# Editing a minibinder against a DUF1364 protein

The target is a small protein containing DUF1364, a domain of unknown function. Its site combines a helical surface rich in methionine with neighboring loops and both ends of the chain.

Target sequence: MIKSVKIRESARNEACSLRVHPQCQDGETVVFCHLQSNYRGMGFKSPDLFGVYGCNWCHSWLDSGKVDMHDQMRALQETQMKLYEKELIQVK

The starting design was a 93-residue minibinder that met this site mainly through helices 2 and 4.

Starting sequence: SDFDFFFISDFDGDDDVLEILLQLNVLLILLLEAEDDDDDEDIEKVLKKLEKLYAKLEKKMEDIDDDQKPWLKFVKKIIKKAKKNLEDKEDDS

Predicted complex (target, then binder):
């Protein structure tokens, strides 16, 4: 719960990891965009960390299903490494 | 018999490398959440799946784009550290 707030706040002024929309912007509109959870598999729930830094323009394309799997994967990888660098996710 | 976890999205191509990468992404996040919860049972379970999948990917390393390699090095580092932490906890018990 508290960690989830810190992760969402960490997006402030970050680079957009999606970088798919022609009007993509780093910075003020960047938020932690939670990825859609209901692909395939038994009882899958979207983990709290299953998200990407995305600006408002790229976020709208993500929500509209316009971001392909390769771009989502790349954005997820970049965001995971940034969260680790910020020590918001850790392995002791 | 195969993998008991969810793909990020439906994937039409049966490209073993891309499917493995997608599953690694999900498993890494599940590992990191289990570490945050300090749930050793889940950590061990996810870690075993991660190790199997990573070894599978290493056999296909020639097919992986160079820009994926920094993240894969990061994944290997996380796997190694999580294993060491589990071993240390058993010794401290």
């Amino acid at each position: 719960m508290i960690k989830s707030v810190k992760i969402r706040e960490s997006a402030r002024n970050e680079a957009c990891s999606l970088r798919v929309h022609p009007q993509c912007q780093d910075g003020e509109t960047v938020v932690f965009c939670h990825l859609q959870s209901n692909y395939r598999g038994m009882g899958f729930k979207s983990p709290d960390l299953f998200g990407v830094y995305g600006c408002n323009w790229c976020h709208s394309w993500l929500d509209s299903g316009k971001v392909d799997m390769h771009d989502q994967m790349r954005a997820l990888q970049e965001t995971q490494m940034k969260l680790y660098e910020k020590e918001l996710i850790q392995v002791k | 018999s195969d993998f008991d976890f969810f793909f990020i999205s439906d994937f039409d191509g049966d490209d073993d490398v891309l499917e493995i990468l997608l599953q690694l992404n999900v498993l890494l996040i599940l590992l990191l959440e289990a570490e945050d919860d300090d749930d050793d049972e889940d950590i061990e379970k996810v870690l075993k799946k991660l190790e199997k999948l990573y070894a599978k990917l290493e056999k296909k390393m020639e097919d992986i784009d160079d820009d994926q390699k920094p993240w894969l090095k990061f994944v290997k580092k996380i796997i190694k550290k999580a294993k060491k932490n589990l071993e240390d906890k058993e010794d401290d018990s």

All structures and binding effects here are computed estimates that experiments would need to confirm. Each trial edited the template, meaning the best design so far, and edited positions always belong to the binder.

## Trial 1: F6L/D36E

F6 in helix 1 had no steady contact, while D36 in helix 2 formed a salt bridge with target K3. Predicted affinity stayed about the same, and the template was kept. The pose shifted and L6 only grazed the target, while E36 preserved the bridge, as a similar acid might.

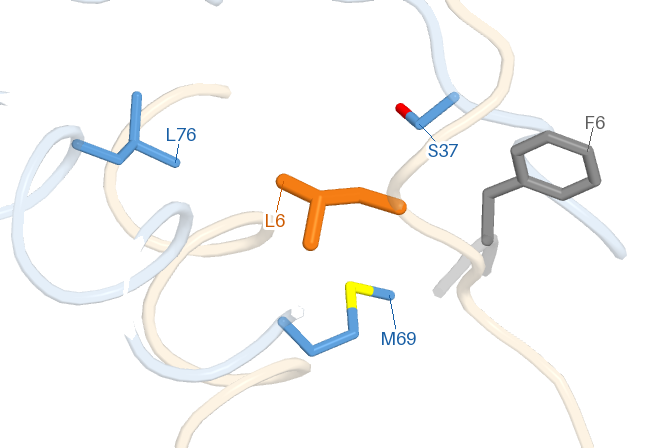
F6L near target S37, M69 and L76, with the old binder overlaid on the new pose (old side chain gray, new orange, target blue). Dashes in these pictures mark polar contacts in a single prediction; the text counts only contacts that most of the models share.

## Trial 2: D4E/F7L/L18V/L30V

D4 and F7 had no stable contacts, L18 packed against target M73, and L30 brushed target P47. Judged against the template, these edits brought no real change in predicted binding and were set aside. E4 remained free, while L7, V18 and V30 met target Y39, H70 and F44, respectively. Gains and losses may have balanced.

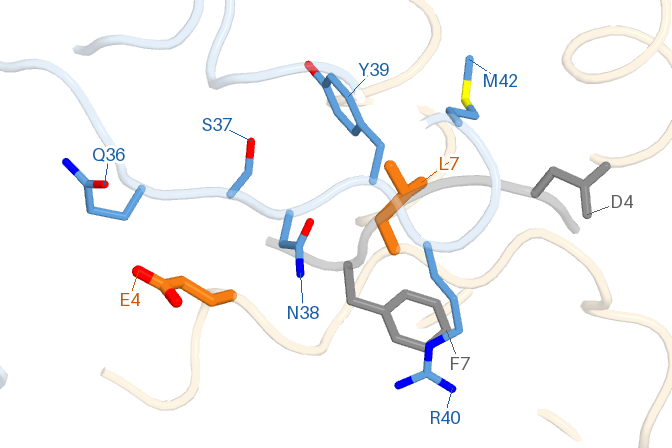
F7L and D4E beside the target stretch from Q36 to R40, and M42.

## Trial 3: E33I/D36L

E33 lay against target P47, D48 and L49, hydrogen-bonding to the backbone of the last two, and D36 paired with target K3. The comparison with the template came out worse for predicted binding. In a shifted pose, I33 touched only target P47 and L36 met target I2. Hydrocarbon side chains cannot replace those polar bonds, which probably contributed.

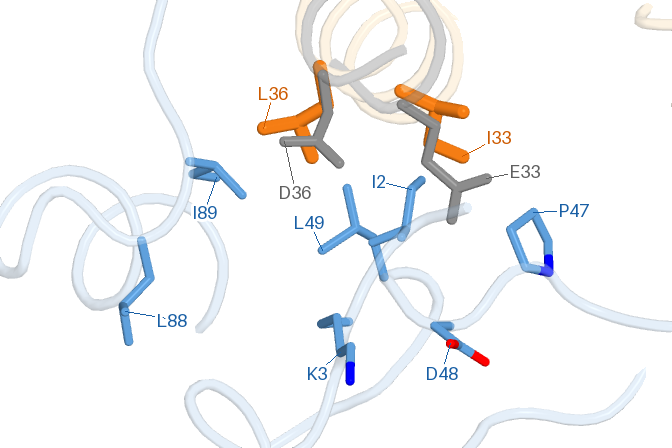
E33I and D36L near target I2, K3, P47, D48 and L49.

## Trial 4: E35F/F74N

E35 rested on target V91, and F74 in helix 4 covered target M81 and Y84. For predicted binding, the pair was severely detrimental. No reliable pose emerged, so contacts cannot explain the result, though a small polar asparagine would seem a poor cover for that hydrophobic patch.

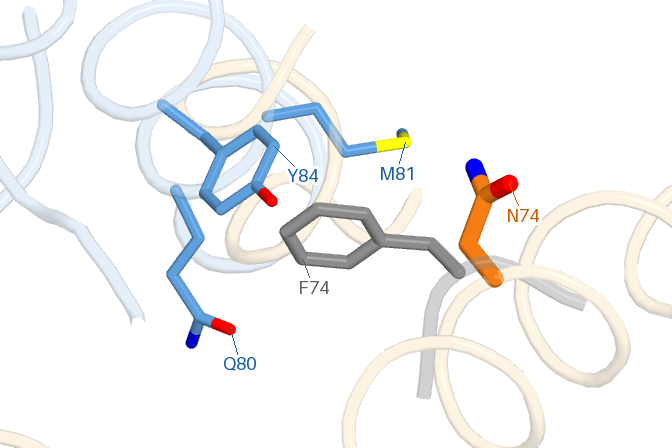
F74N overlaid on the earlier pose, beside target Q80, M81 and Y84.

## Trial 5: F6Y/I8F

Neither F6 nor I8 touched the target consistently. The modelled variant looked like neither a better nor a worse binder, so the template stayed. Y6 hydrogen-bonded to the backbone of target R40 and G41, and F8 reached target M42. However, the pose moved and binder L32 left target I89, perhaps cancelling the gain.

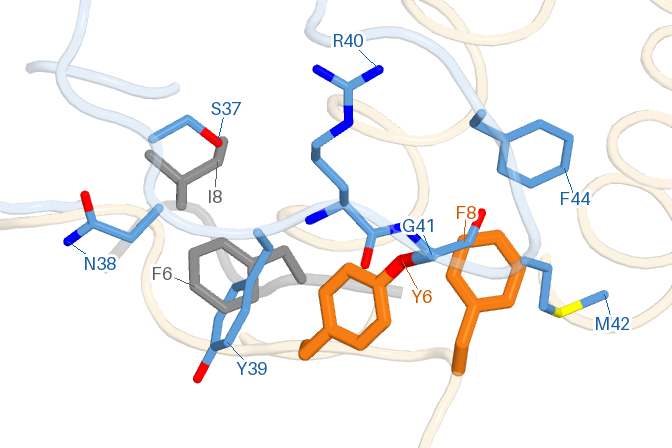
F6Y and I8F near target R40, G41, M42 and F44.

## Trial 6: L22K/L32F

L22 packed against target M69 and M73, and L32 against target I89. This variant was a keeper, predicted to bind better, and became the template. K22 retained target M73, while F32 spread across target Y84, I89, Q90 and V91. The broad ring plausibly filled this largely hydrophobic corner better than leucine, although neither edit was tested alone.

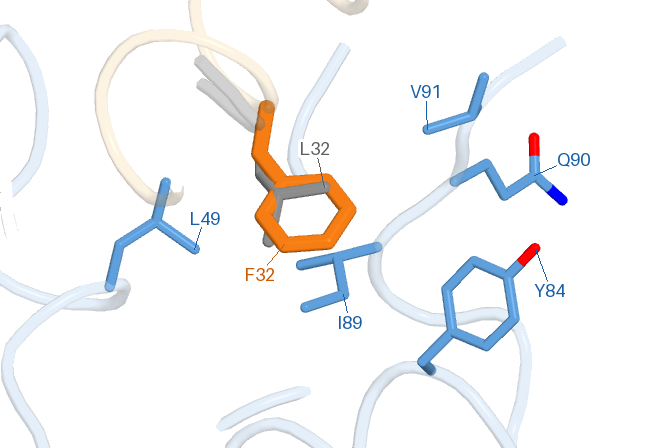
L32F among target L49, Y84, I89, Q90 and V91.

## Trial 7: Q68D/W71S

In helix 4, Q68 hydrogen-bonded to target Q77, while W71 lay on target Q77 and M81 and bonded to Q80. Predicted affinity fell sharply. Neither replacement held a contact, and helix 2 lost some packing as the pose shifted. Tryptophan offers both a wide surface and a hydrogen-bond donor, and serine was probably too short to stand in.

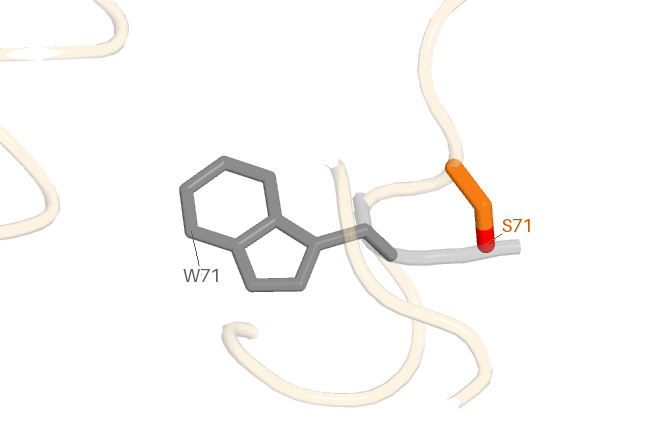
W71S with the old binder overlaid on the new pose and no target residue near enough to draw.

## Trial 8: F3I/N25G/L30F/F74I

F3 touched target G65, N25 packed on target L76 and bonded to Q80, L30 met target F44, and F74 covered target M81 and Y84. Against the template, this set greatly diminished predicted binding. The pose moved, I3 lost contact, and F30 met target P47. G25 bonded to target Q80 through its backbone, and I74 kept the old partners. Glycine may have loosened helix 2, or isoleucine may have fitted less well than the ring.

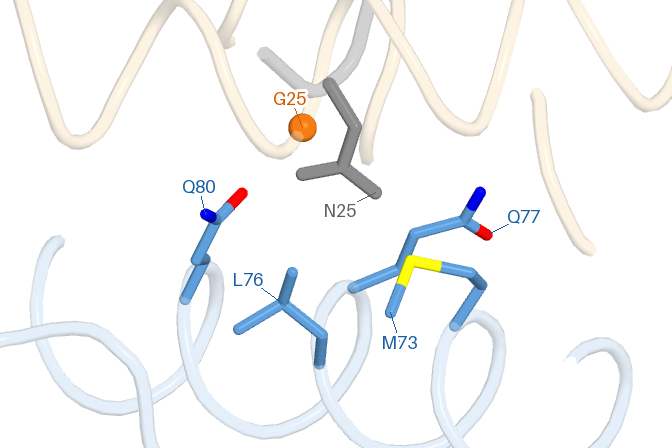
N25G facing target M73, L76, Q77 and Q80.

## Trial 9: L30K/E35D/F74L/N85D

L30 contacted target F44, E35 target V91, and F74 target M81 and Y84, while N85 skimmed target V91 and K92. The prediction came back worse than the template's. All the replacements kept their partners, and D35 added a bond to the backbone of target K92. Elsewhere, binder Q68 lost target Q77 and binder I78 lost target V91, suggesting that helix 4 sat less snugly.

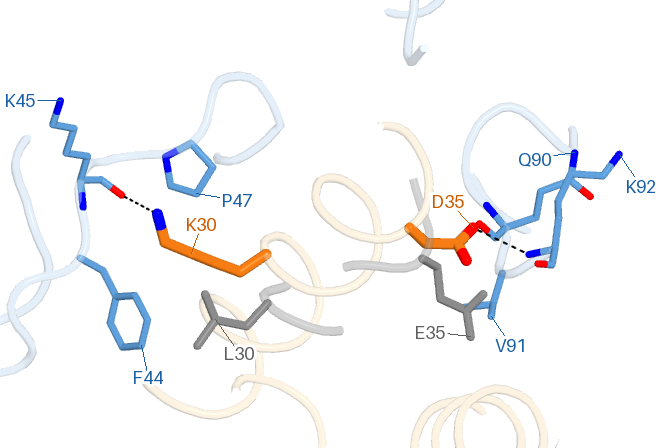
E35D and L30K near target F44, K45, V91 and K92.

## Trial 10: D36K/W71S

In this template, D36 hydrogen-bonded to the backbone of target M1 and I2, and W71 engaged target Q77, Q80 and M81. The edits were highly detrimental to computed binding. The pose was too uncertain to read. W71S had now appeared in both this large loss and that of trial 7, though a lysine near the target's positive amino terminus could also have hurt.

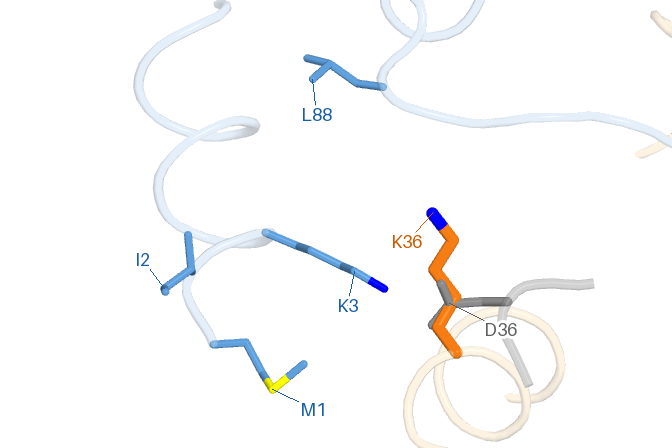
D36K near target M1, I2, K3 and L88.

## Trial 11: F3Y/D36V

F3 rested on target G65, and D36 held the backbone of target M1 and I2. The variant looked like a weaker binder in the model. Y3 hardly reached target G65, V36 packed on target K3, and the pose shifted. New helix 1 contacts apparently did not make up for the aspartate's hydrogen bonds and other lost helix 2 contacts.

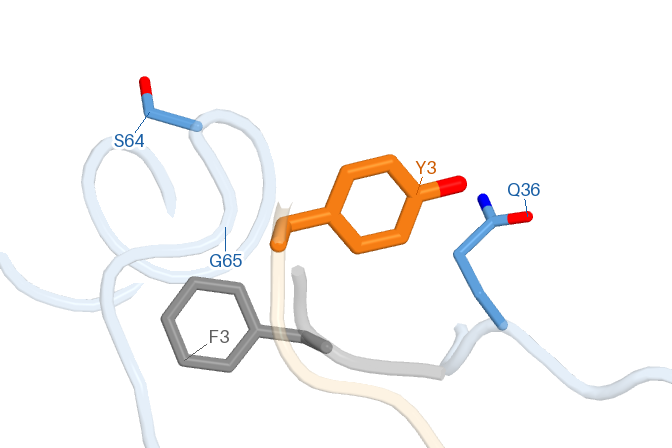
F3Y near target Q36, S64 and G65, with the old binder overlaid on the new pose.

## Trial 12: L30F/E33K/E35M/K81E

L30 packed on target F44, E33 bonded to the backbone of target K45 and S46, and both E35 and K81 touched target V91. The prediction was no real gain or loss, leaving the template in place. In a shifted pose, K33 disengaged, F30 added target P47, M35 kept target V91, and E81 bonded to target Y84. Binder D36 also paired with target K92, so new contacts may have offset the loss at position 33.

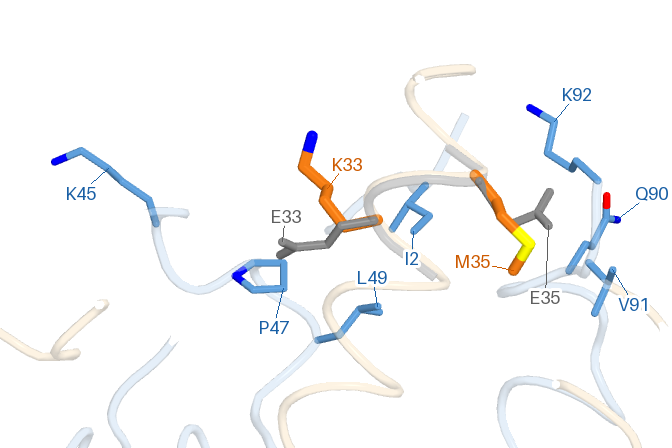
E33K and E35M near target K45, P47, V91 and K92.

## Trial 13: F3N/N85Q

F3 contacted target G65, while N85 only brushed target V91 and K92. Predicted affinity was essentially unchanged, and the edits were not kept. N3 made no lasting contact, and the longer Q85 packed on target K92. Both positions seemed peripheral.

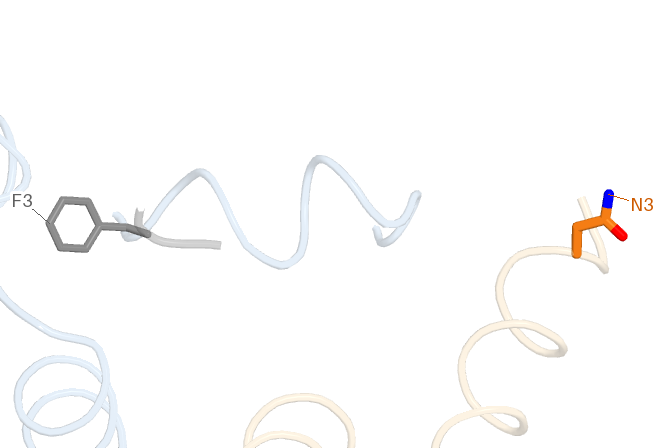
F3N with the old binder overlaid on the new pose and no target residue within drawing range.

## Trial 14: V17I/L18F/N25A/V26Y

V17 had no steady contact, L18 touched target M73, N25 engaged target L76 and Q80, and V26 touched target F44. Judged against the template, these edits improved predicted binding and were carried forward. I17 remained free, F18 covered target M69, H70 and M73, and Y26 reached target M42, F44, F50, M73 and L76. The rings likely filled hydrophobic space that smaller side chains had left open, though no edit was isolated. A25 bonded to target Q80 through its backbone, as G25 had, but alanine suits a helix better.

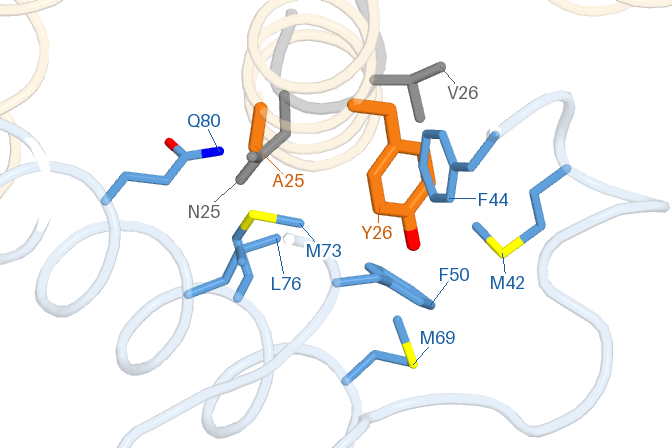
V26Y and N25A among target M42, F44, F50, M73, L76 and Q80.

## Trial 15: Y26L/F32Q/D37N/Q68V

Y26 sat in the patch around target F44, F32 covered the corner around target I89, D37 formed a salt bridge with target K45, and Q68 bonded to target Q77. The computed comparison came out worse. L26 kept only target F44 and F50, while Q32 met target L49 and I89 and bonded to the Q90 backbone. N37 and V68 merely grazed their former partners. Reduced aromatic packing and lost polar bonds could both have mattered.

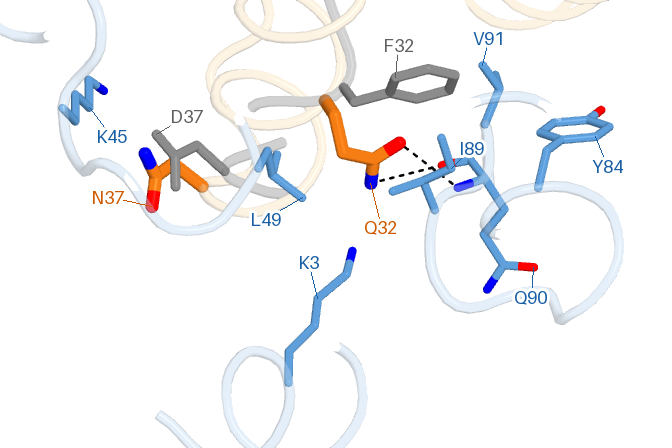
F32Q and D37N near target K45, L49, I89 and Q90.

## Trial 16: L28A/I78F

L28 packed on target Q80, and I78 on target Y84 and V91. For predicted binding, the pair was strongly detrimental. A28 lost contact, F78 kept the old partners, and the pose shifted, taking binder Y26 off target F44 and L76. A gap at position 28 or crowding at 78 may have unseated the helices.

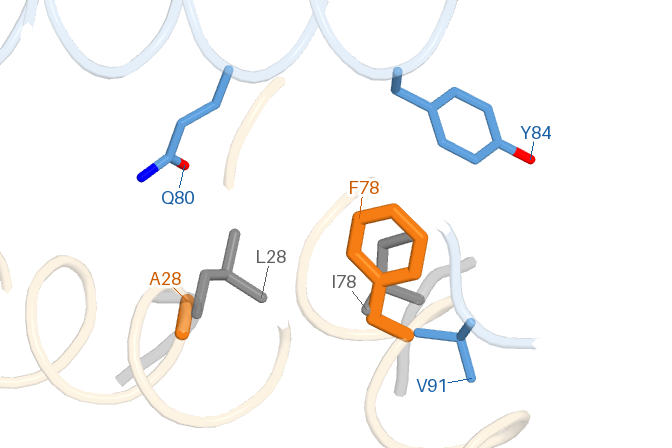
I78F and L28A near target Q80, Y84 and V91.

## What this target wants from a binder

The best design came from trial 14 and carried V17I/L18F/L22K/N25A/V26Y/L32F. It was predicted to bind far better than the start, with a confidently modelled interface.

Final sequence: SDFDFFFISDFDGDDDIFEILKQLAYLLILLFEAEDDDDDEDIEKVLKKLEKLYAKLEKKMEDIDDDQKPWLKFVKKIIKKAKKNLEDKEDDS

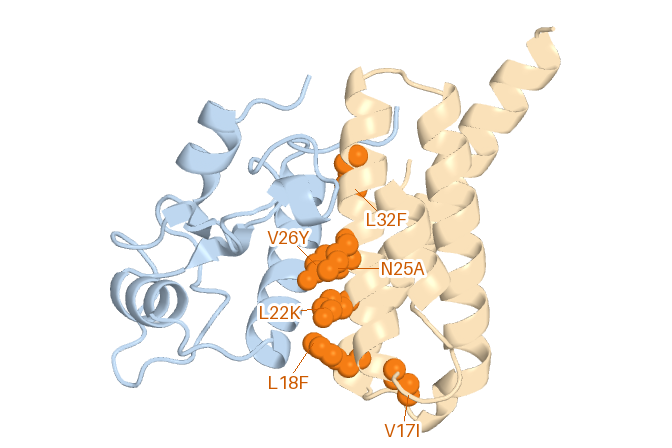
The final complex, with the target pale blue, the binder pale orange and side chains changed from the start as orange spheres.

The predictions favor aromatic side chains along binder helix 2: F18 over target M69 and M73, Y26 between target F44, F50 and L76, and F32 against target Y84, I89 and V91. Alanine appears sufficient at 25, with leucine at 28 beside target Q80. On helix 4, they favor keeping W71 and F74 over target Q80, M81 and Y84, with isoleucine at 78.

At the rim, they favor an acid at binder position 36 near the target's amino terminus, and the best design kept D37 opposite target K45 and Q68 opposite target Q77. Position 33 tolerated a charge reversal alongside other edits, and extra helix 1 contacts brought no predicted gain.

The changes to avoid, on these predictions, are shrinking W71 or F74, removing the acid at 36, placing glycine at 25, and combining a smaller residue at 28 with a bulkier one at 78. Because edits always came in groups, each single-position preference remains an inference.